Mutating a nanobody against a single-stranded DNA-binding protein

The target is single-stranded DNA-binding protein from Thermotogaceae.

Target sequence: MPYFNRVILVGRITRDPETRYTTSGRMVATFNLAVNRPPRPDAEEVTDFIRIVTFGKLAEFAKMYLKKGQLILVEGELRLQRWQARDGTTRTTAEIWARDIRFLERKSVSETVEPEFEEEEETEFAESESQIENSDEDIFDDFWRESENPDEPPF

Starting nanobody, numbered sequentially: QVKLQESGGGLVQPGGSLRLSCASSVPVSRANHMGWYRQAPGKQRELVAGIIFTGITKYADSVKGRFTISRDDAKNTVFLQMNSLTTEDTAVYYCNANFYDGPGARDYWGQGTQVTVSS

The predicted pose of the binder on its target:
Amino acid sequence: MPYFNRVILVGRITRDPETRYTTSGRMVATFNLAVNRPPRPDAEEVTDFIRIVTFGKLAEFAKMYLKKGQLILVEGELRLQRWQARDGTTRTTAEIWARDIRFLERKSVSETVEPEFEEEEETEFAESESQIENSDEDIFDDFWRESENPDEPPF
Amino acid sequence: QVKLQESGGGLVQPGGSLRLSCASSVPVSRANHMGWYRQAPGKQRELVAGIIFTGITKYADSVKGRFTISRDDAKNTVFLQMNSLTTEDTAVYYCNANFYDGPGARDYWGQGTQVTVSS
Repeated sequence: MPYFNRVILVGRITRDPETRYTTSGRMVATFNLAVNRPPRPDAEEVTDFIRIVTFGKLAEFAKMYLKKGQLILVEGELRLQRWQARDGTTRTTAEIWARDIRFLERKSVSETVEPEFEEEEETEFAESESQIENSDEDIFDDFWRESENPDEPPF
Repeated sequence: QVKLQESGGGLVQPGGSLRLSCASSVPVSRANHMGWYRQAPGKQRELVAGIIFTGITKYADSVKGRFTISRDDAKNTVFLQMNSLTTEDTAVYYCNANFYDGPGARDYWGQGTQVTVSS
């Protein structure tokens, strides 16, 4: 039986990964990846926010090394979670279960002295990411998923 | 697999208090989120209170200030403290938990516990 499921994304991490554990105790680390669509002349810029899920050793790597703002390549598998909304329609939530993660930005100290100076100036004048509010309600809504029909008992 | 068992429901007079408990067969610290839903006869099920793995909570407007959700990792239990109850709070209350489990994140539900507020 033929099959193939692979997704490759390039984007920036929106927040430091959050860690949890599966029911069997295996580490899970999750984060969102901001992926820009190709620019179009007559349209506003669009960014897609894609949930990335890592398990096991890759989750440990994500916890230790991935941080908000990093540019990475993610290779993984698309997983769809289907659930039924209150209006009876079927809704689908997508996750990418990562298999490989690669950094896409250089970290050479000797070559980055001058560019880092310019980036610091640019960041300061770009009005700080601290003005992008991540309220408790926004964080809650990012992680809360309602997956049952609200009109019926779950049985 | 994952089993959730509610307790603490019953009959109470208006203005009274109840504390609902939800015991989990898997450590509650591993849940992506846990919460309490309720469904009154003829009405849609609604989220009453939720707590995500970070400890951040959210409440329905109708229960803010009266209800408190809490998670006790040592007792492996999630609680709903319900104060200043009114007849509008009469419903079946369901415990909900979301875990990563093999093929993905899944919701688990308890059987429900009846709360009746009546004079």

All structures and binding effects described here are predicted by a model, and none is an experimental result.

What does R30->Y + H33->K + A105->S do to the starting design? The calculation favors this mutant, which becomes the running best. In CDR1, Y30 still rests against target Y21 but loses arginine's hydrogen bond to the target T23 backbone. K33 stays against target W144, while its hydrogen bond moves from the backbone of target R145 to that of Q84. In CDR3, S105 adds a side-chain hydrogen bond to its backbone bond with target Q81. The pose also shifts, bringing binder L47 to target R86 and binder W109 to target Q84. The new bonds may help, but no single mutation can be credited.

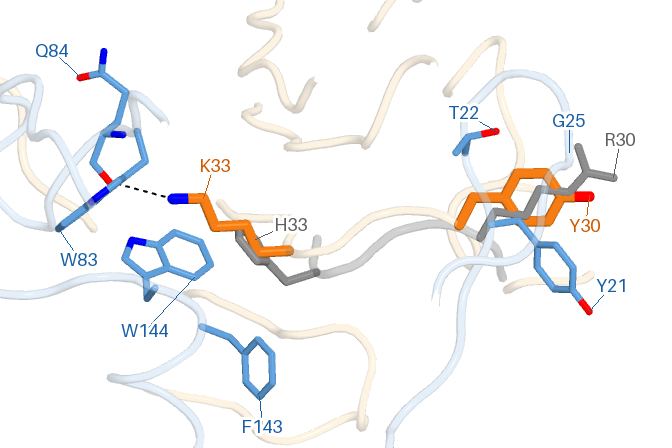
R30->Y + H33->K near target Y21, Q84 and W144, with old side chains gray, new ones orange and target residues blue. In every panel, a dashed line is a polar contact in that particular model; the text goes by what most predictions agree on, which may be fewer bonds.

How does N32->I + G50->E fare? It is strongly disfavored, and the model cannot place it reliably. In the running best, N32 of CDR1 hydrogen-bonds to target R20, which an isoleucine side chain cannot do. G50 of CDR2 grazes target F140 and W144, where a glutamate may be too large or too polar.

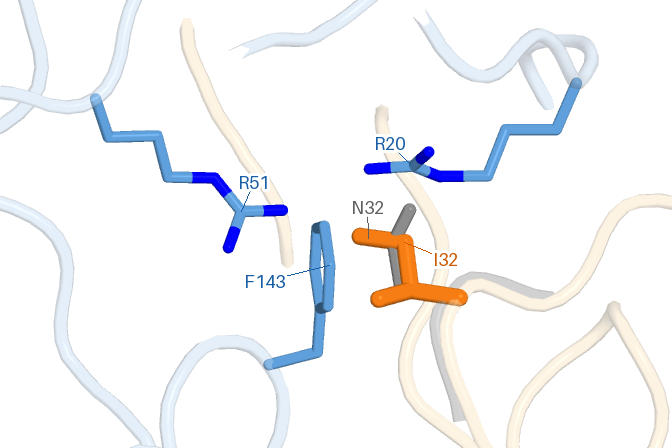
N32->I, overlaid on the earlier pose, with target R20, R51 and F143.

What about D101->E in CDR3? This mutant is expected to be a weaker binder than the running best. The longer acid rests against target T23, which aspartate only brushes. However, the pose shifts: binder L47 loses its backbone hydrogen bond to target R86, and binder K58 its salt bridge to target E137. Those losses plausibly outweigh the local gain.

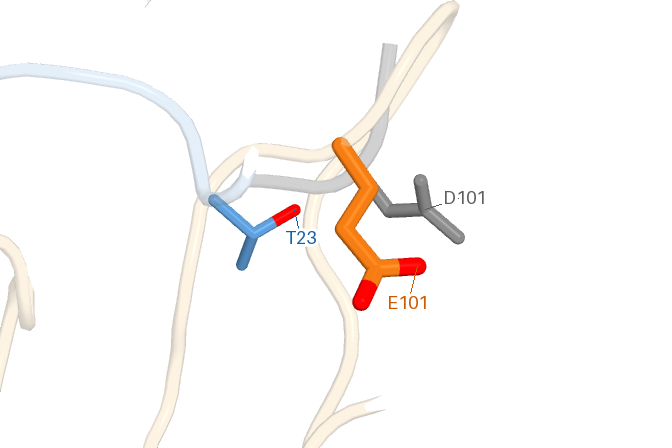
D101->E beside target T23.

What happens with G50->I + T57->W + N96->W? Much weaker binding is predicted, with no dependable structure for the complex. G50 and T57 in CDR2 and N96 in CDR3 make only glancing contact with the patch formed by target F140 and W144. All three replacements are bulkier, and there may be no room for them.

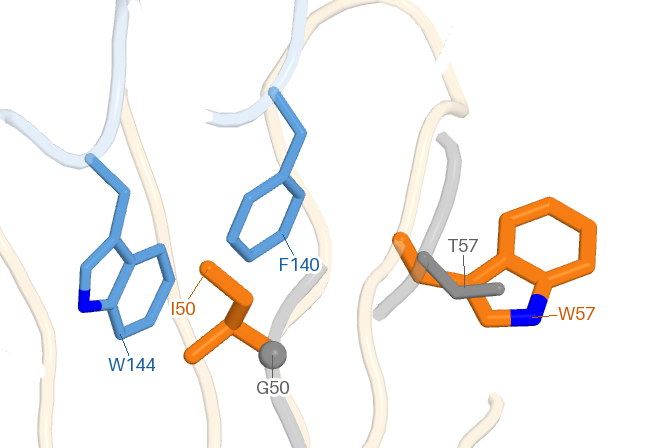
G50->I + T57->W, overlaid on the earlier pose, with target F140 and W144.

How does the calculation treat N32->I + F53->A? It disfavors the pair heavily and finds no convincing pose. Binder N32 hydrogen-bonds to target R20, while F53 in CDR2 lies against target E18, R20 and F143. Removing both the amide and the ring probably leaves little to hold that arginine.

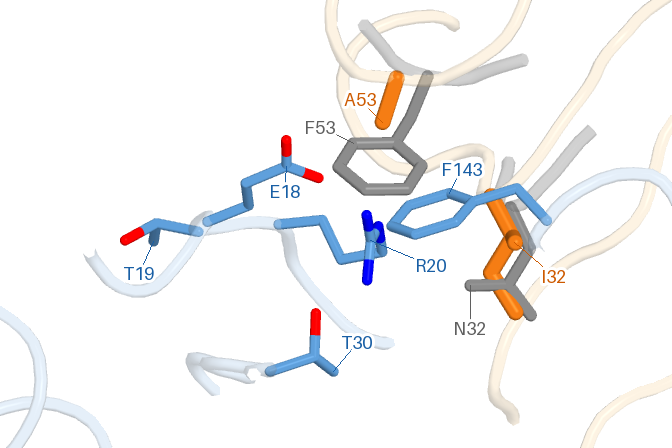
N32->I + F53->A with target E18, R20 and F143.

What does Y100->W do in CDR3? The mutant is expected to bind far more weakly, and its placement is uncertain. Binder Y100 sits against target T22, V28, V53 and F55, hydrogen-bonds to target E95, and pairs its backbone with that of target T23. Tryptophan is also aromatic, but it is wider and lacks the hydroxyl, so it probably fits this site poorly.

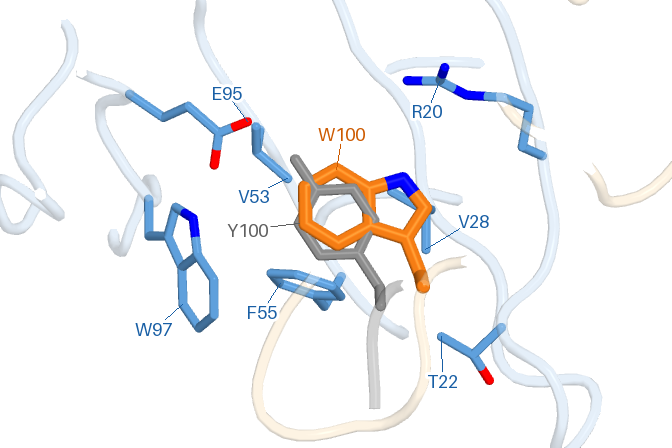
Y100->W among target V28, V53, F55 and E95.

And F99->L + Y100->S? This too is strongly disfavored by the calculation, without a reliable pose. Binder F99 leans on target T23, a contact leucine might alter. Serine at 100 keeps a hydroxyl but is probably too short to cover the hydrophobic patch or reach target E95.

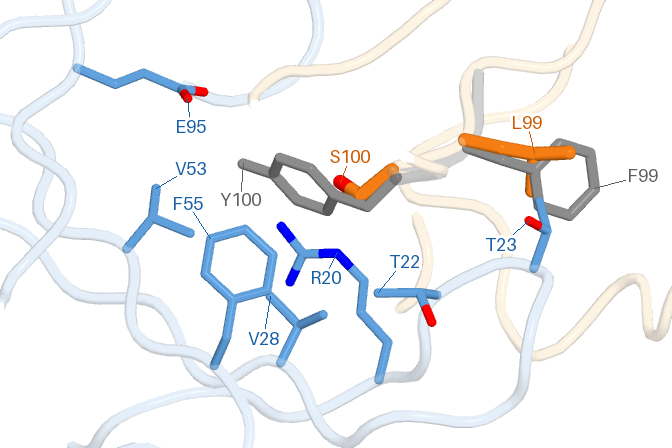
F99->L + Y100->S, overlaid on the earlier pose, with target T23, V53, F55 and E95.

Where does M34->Y + Y100->T land? Its predicted binding falls far below that of the running best, and no clear pose emerges. M34 in CDR1 hardly meets target W144, so a tyrosine there may mainly disturb the nanobody's own packing. Threonine at 100 offers no ring to lay over target V28, V53 and F55. Either mutation could be responsible.

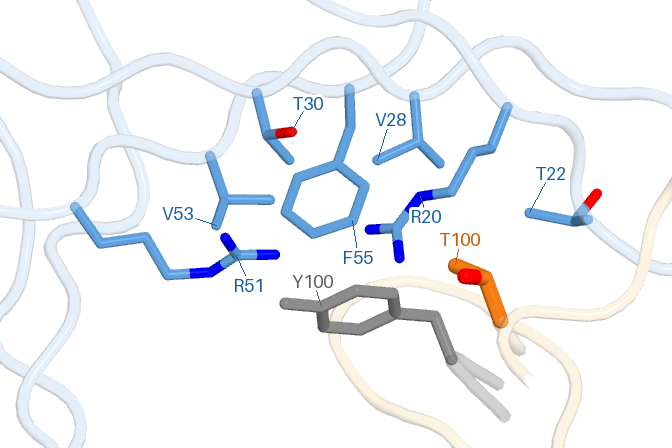
Y100->T with target T22, V28, V53 and F55.

What is the effect of F53->L in CDR2? A much weaker binder is expected, one the model cannot position with confidence. Leucine preserves hydrophobic character, so the result suggests that the surface formed by target E18, R20 and F143 needs something more, perhaps the flat face of a ring.

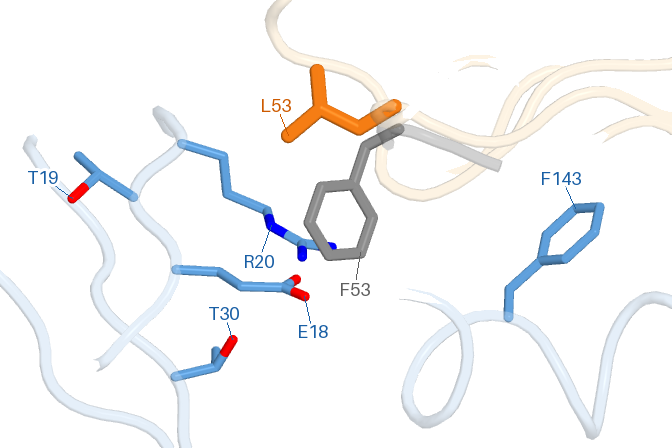
F53->L beside target E18, R20 and F143.

How about I52->A + F53->W + D101->F? The calculation disfavors it by a wide margin and leaves the pose unsettled. Alanine removes most of the CDR2 side chain that meets target I139, F140 and F143. Tryptophan enlarges the ring beside target R20, and phenylalanine replaces an acid near target T23. Their effects cannot be separated.

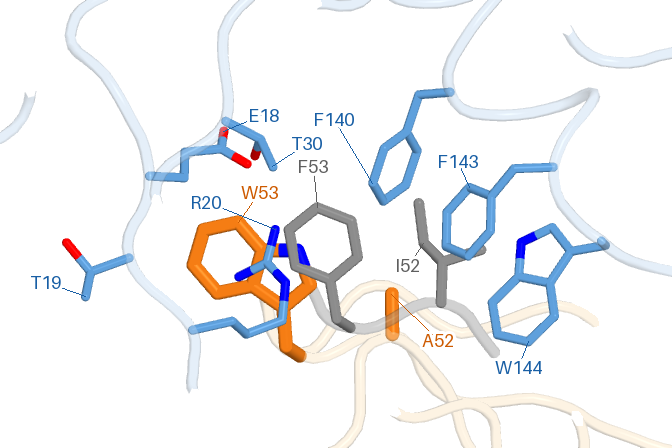
I52->A + F53->W with target R20, F140 and F143.

What does F53->A do alone? It is expected to weaken binding greatly, again with no trustworthy pose. A methyl group is unlikely to replace the ring's contacts with target E18, R20 and F143. This mutation would be enough to account for the earlier result with N32->I, whose own effect remains unknown.

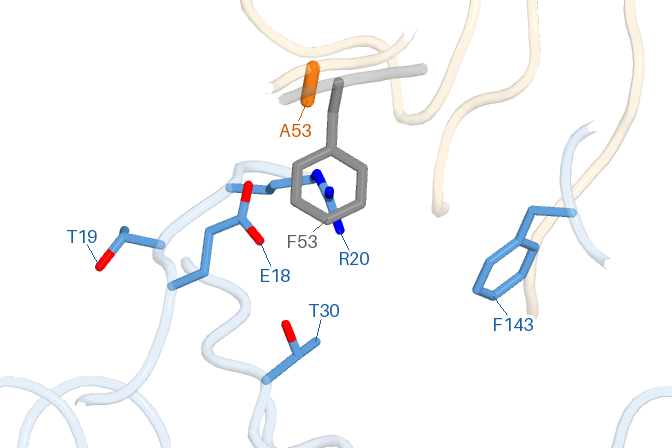
F53->A near target E18, R20 and F143.

What comes of T54->G + P103->D? This mutant is expected to be a stronger binder and becomes the running best. In CDR2, T54 just skims target E18, and glycine makes no lasting contact. In CDR3, D103 only brushes target R79 and W97, as proline does. Elsewhere, binder K33 gains contact with target F143, while binder V26, Y37 and I56 lose packing against target T23, W144 and F140, respectively. These contacts do not clearly explain the gain, though an acid near target R79 or altered loop flexibility might contribute.

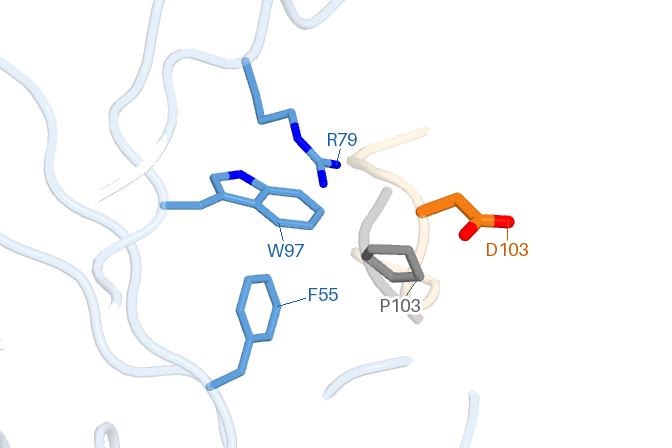
P103->D with target F55, R79 and W97.

How does Y100->L compare with this running best? It is strongly disfavored, and the model settles on no reliable complex. Leucine could offer hydrophobic contact to target V28, V53 and F55, but it lacks tyrosine's ring and its hydrogen bond to target E95. Hydrophobicity alone appears insufficient here.

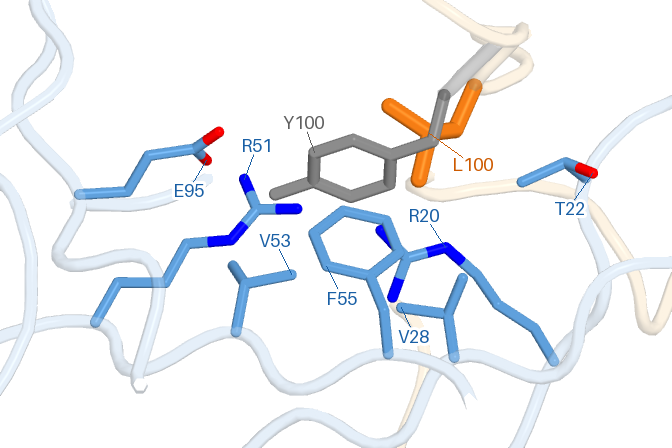
Y100->L among target V28, V53, F55 and E95.

What does D101->E do on the present background? This time the calculation favors it, and it joins the running best. Aspartate grazes target T22 and T23, whereas glutamate settles against T23. Binder Y30 also gains contact with target G25, binder K33 with target W83, and binder I56 with target F140. The earlier shift and lost bonds do not recur. Since the backgrounds differ only by T54->G + P103->D, that pair seems to let the interface accommodate the longer side chain.

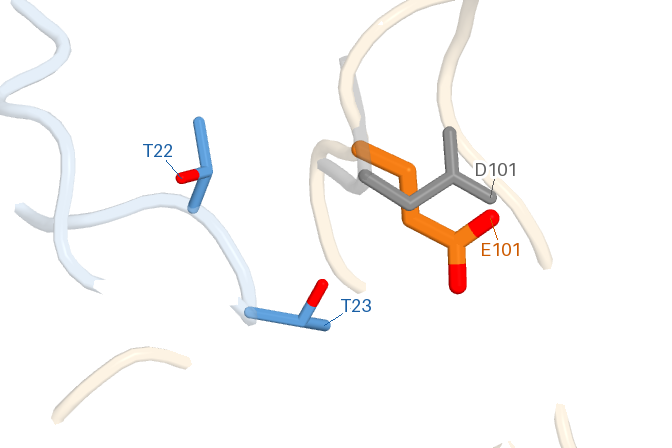
D101->E beside target T22 and T23.

What follows from S105->Y in CDR3? The mutant is expected to be a far weaker binder. Tyrosine lies against target Q81, E95 and R145 but gives up serine's hydrogen bonds to Q81. The pose shifts, and although binder W109 reaches target P154, binder K33 loses its hold on target W83 and Q84, and binder Y37 loses its bond to the target A85 backbone. The large ring seems to add packing at the expense of well-placed hydrogen bonds.

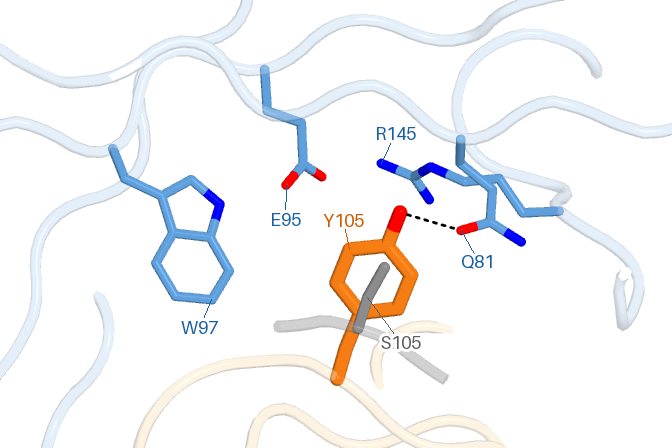
S105->Y with target Q81, E95, W97 and R145.

How does K33->F + G50->V + E101->F turn out? The calculation sharply disfavors it and yields no credible pose. Binder K33 lies against target W83, F143 and W144 and hydrogen-bonds to the target backbone at Q84 and F143, bonds that a phenylalanine side chain cannot make. Valine may also crowd target F140 and W144, and the acid against target T23 is lost.

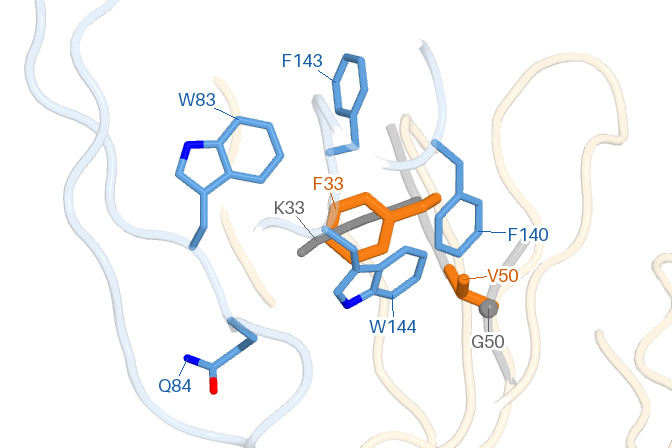
K33->F + G50->V, overlaid on the earlier pose, with target W83, Q84, F140, F143 and W144.

What of Y100->F + G102->A in CDR3? Predicted binding is much weaker, and the pose is uncertain. Phenylalanine keeps the ring but drops the hydroxyl that bonds to target E95. Alanine adds a methyl near target W97 and may restrict the loop, so the missing hydroxyl cannot be singled out.

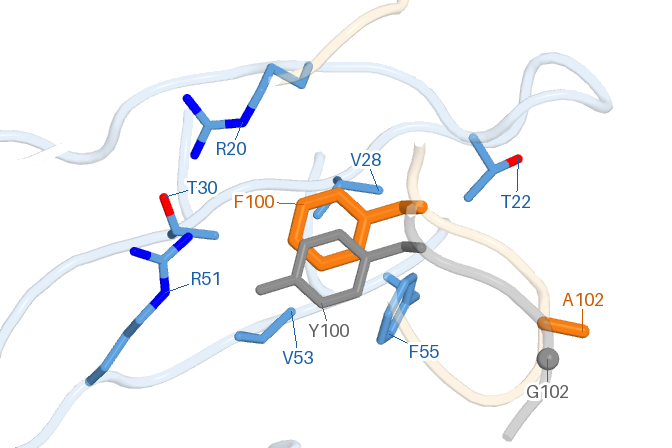
Y100->F + G102->A with target T22, V28, V53 and F55.

The best design overall carries R30->Y + H33->K + T54->G + D101->E + P103->D + A105->S. It is expected to be a far stronger binder than the start, and its interface is predicted with confidence.

Final sequence: QVKLQESGGGLVQPGGSLRLSCASSVPVSYANKMGWYRQAPGKQRELVAGIIFGGITKYADSVKGRFTISRDDAKNTVFLQMNSLTTEDTAVYYCNANFYEGDGSRDYWGQGTQVTVSS

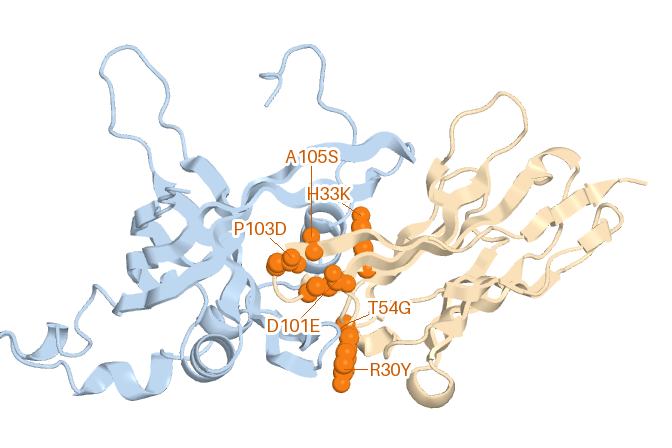
The whole final complex, with the target pale blue, the binder pale orange and side chains that differ from the start as orange spheres.

What, then, does this target want from a binder? The predictions most clearly favor tyrosine at binder position 100, covering target V28, V53 and F55 while bonding to E95, and phenylalanine at 53, against target E18, R20 and F143. Every mutant that replaces either is strongly disfavored. In the favored models, binder I52 and I56 give hydrophobic cover to the target helix at I139 and F140, and binder K58 pairs with its acids E137 and D141. Hydrogen bonds come from binder N32 to target R20, binder K33, Y37 and L47 to the target backbone from Q84 to R86, and a small serine at binder position 105 to target Q81.

The predictions argue against tyrosine at 105 and, less directly, against enlarging binder G50, which is changed only alongside other mutations. They favor glutamate at 101 only once the binder carries G54 and D103, so a mutation disfavored on one background can be worth trying again on another.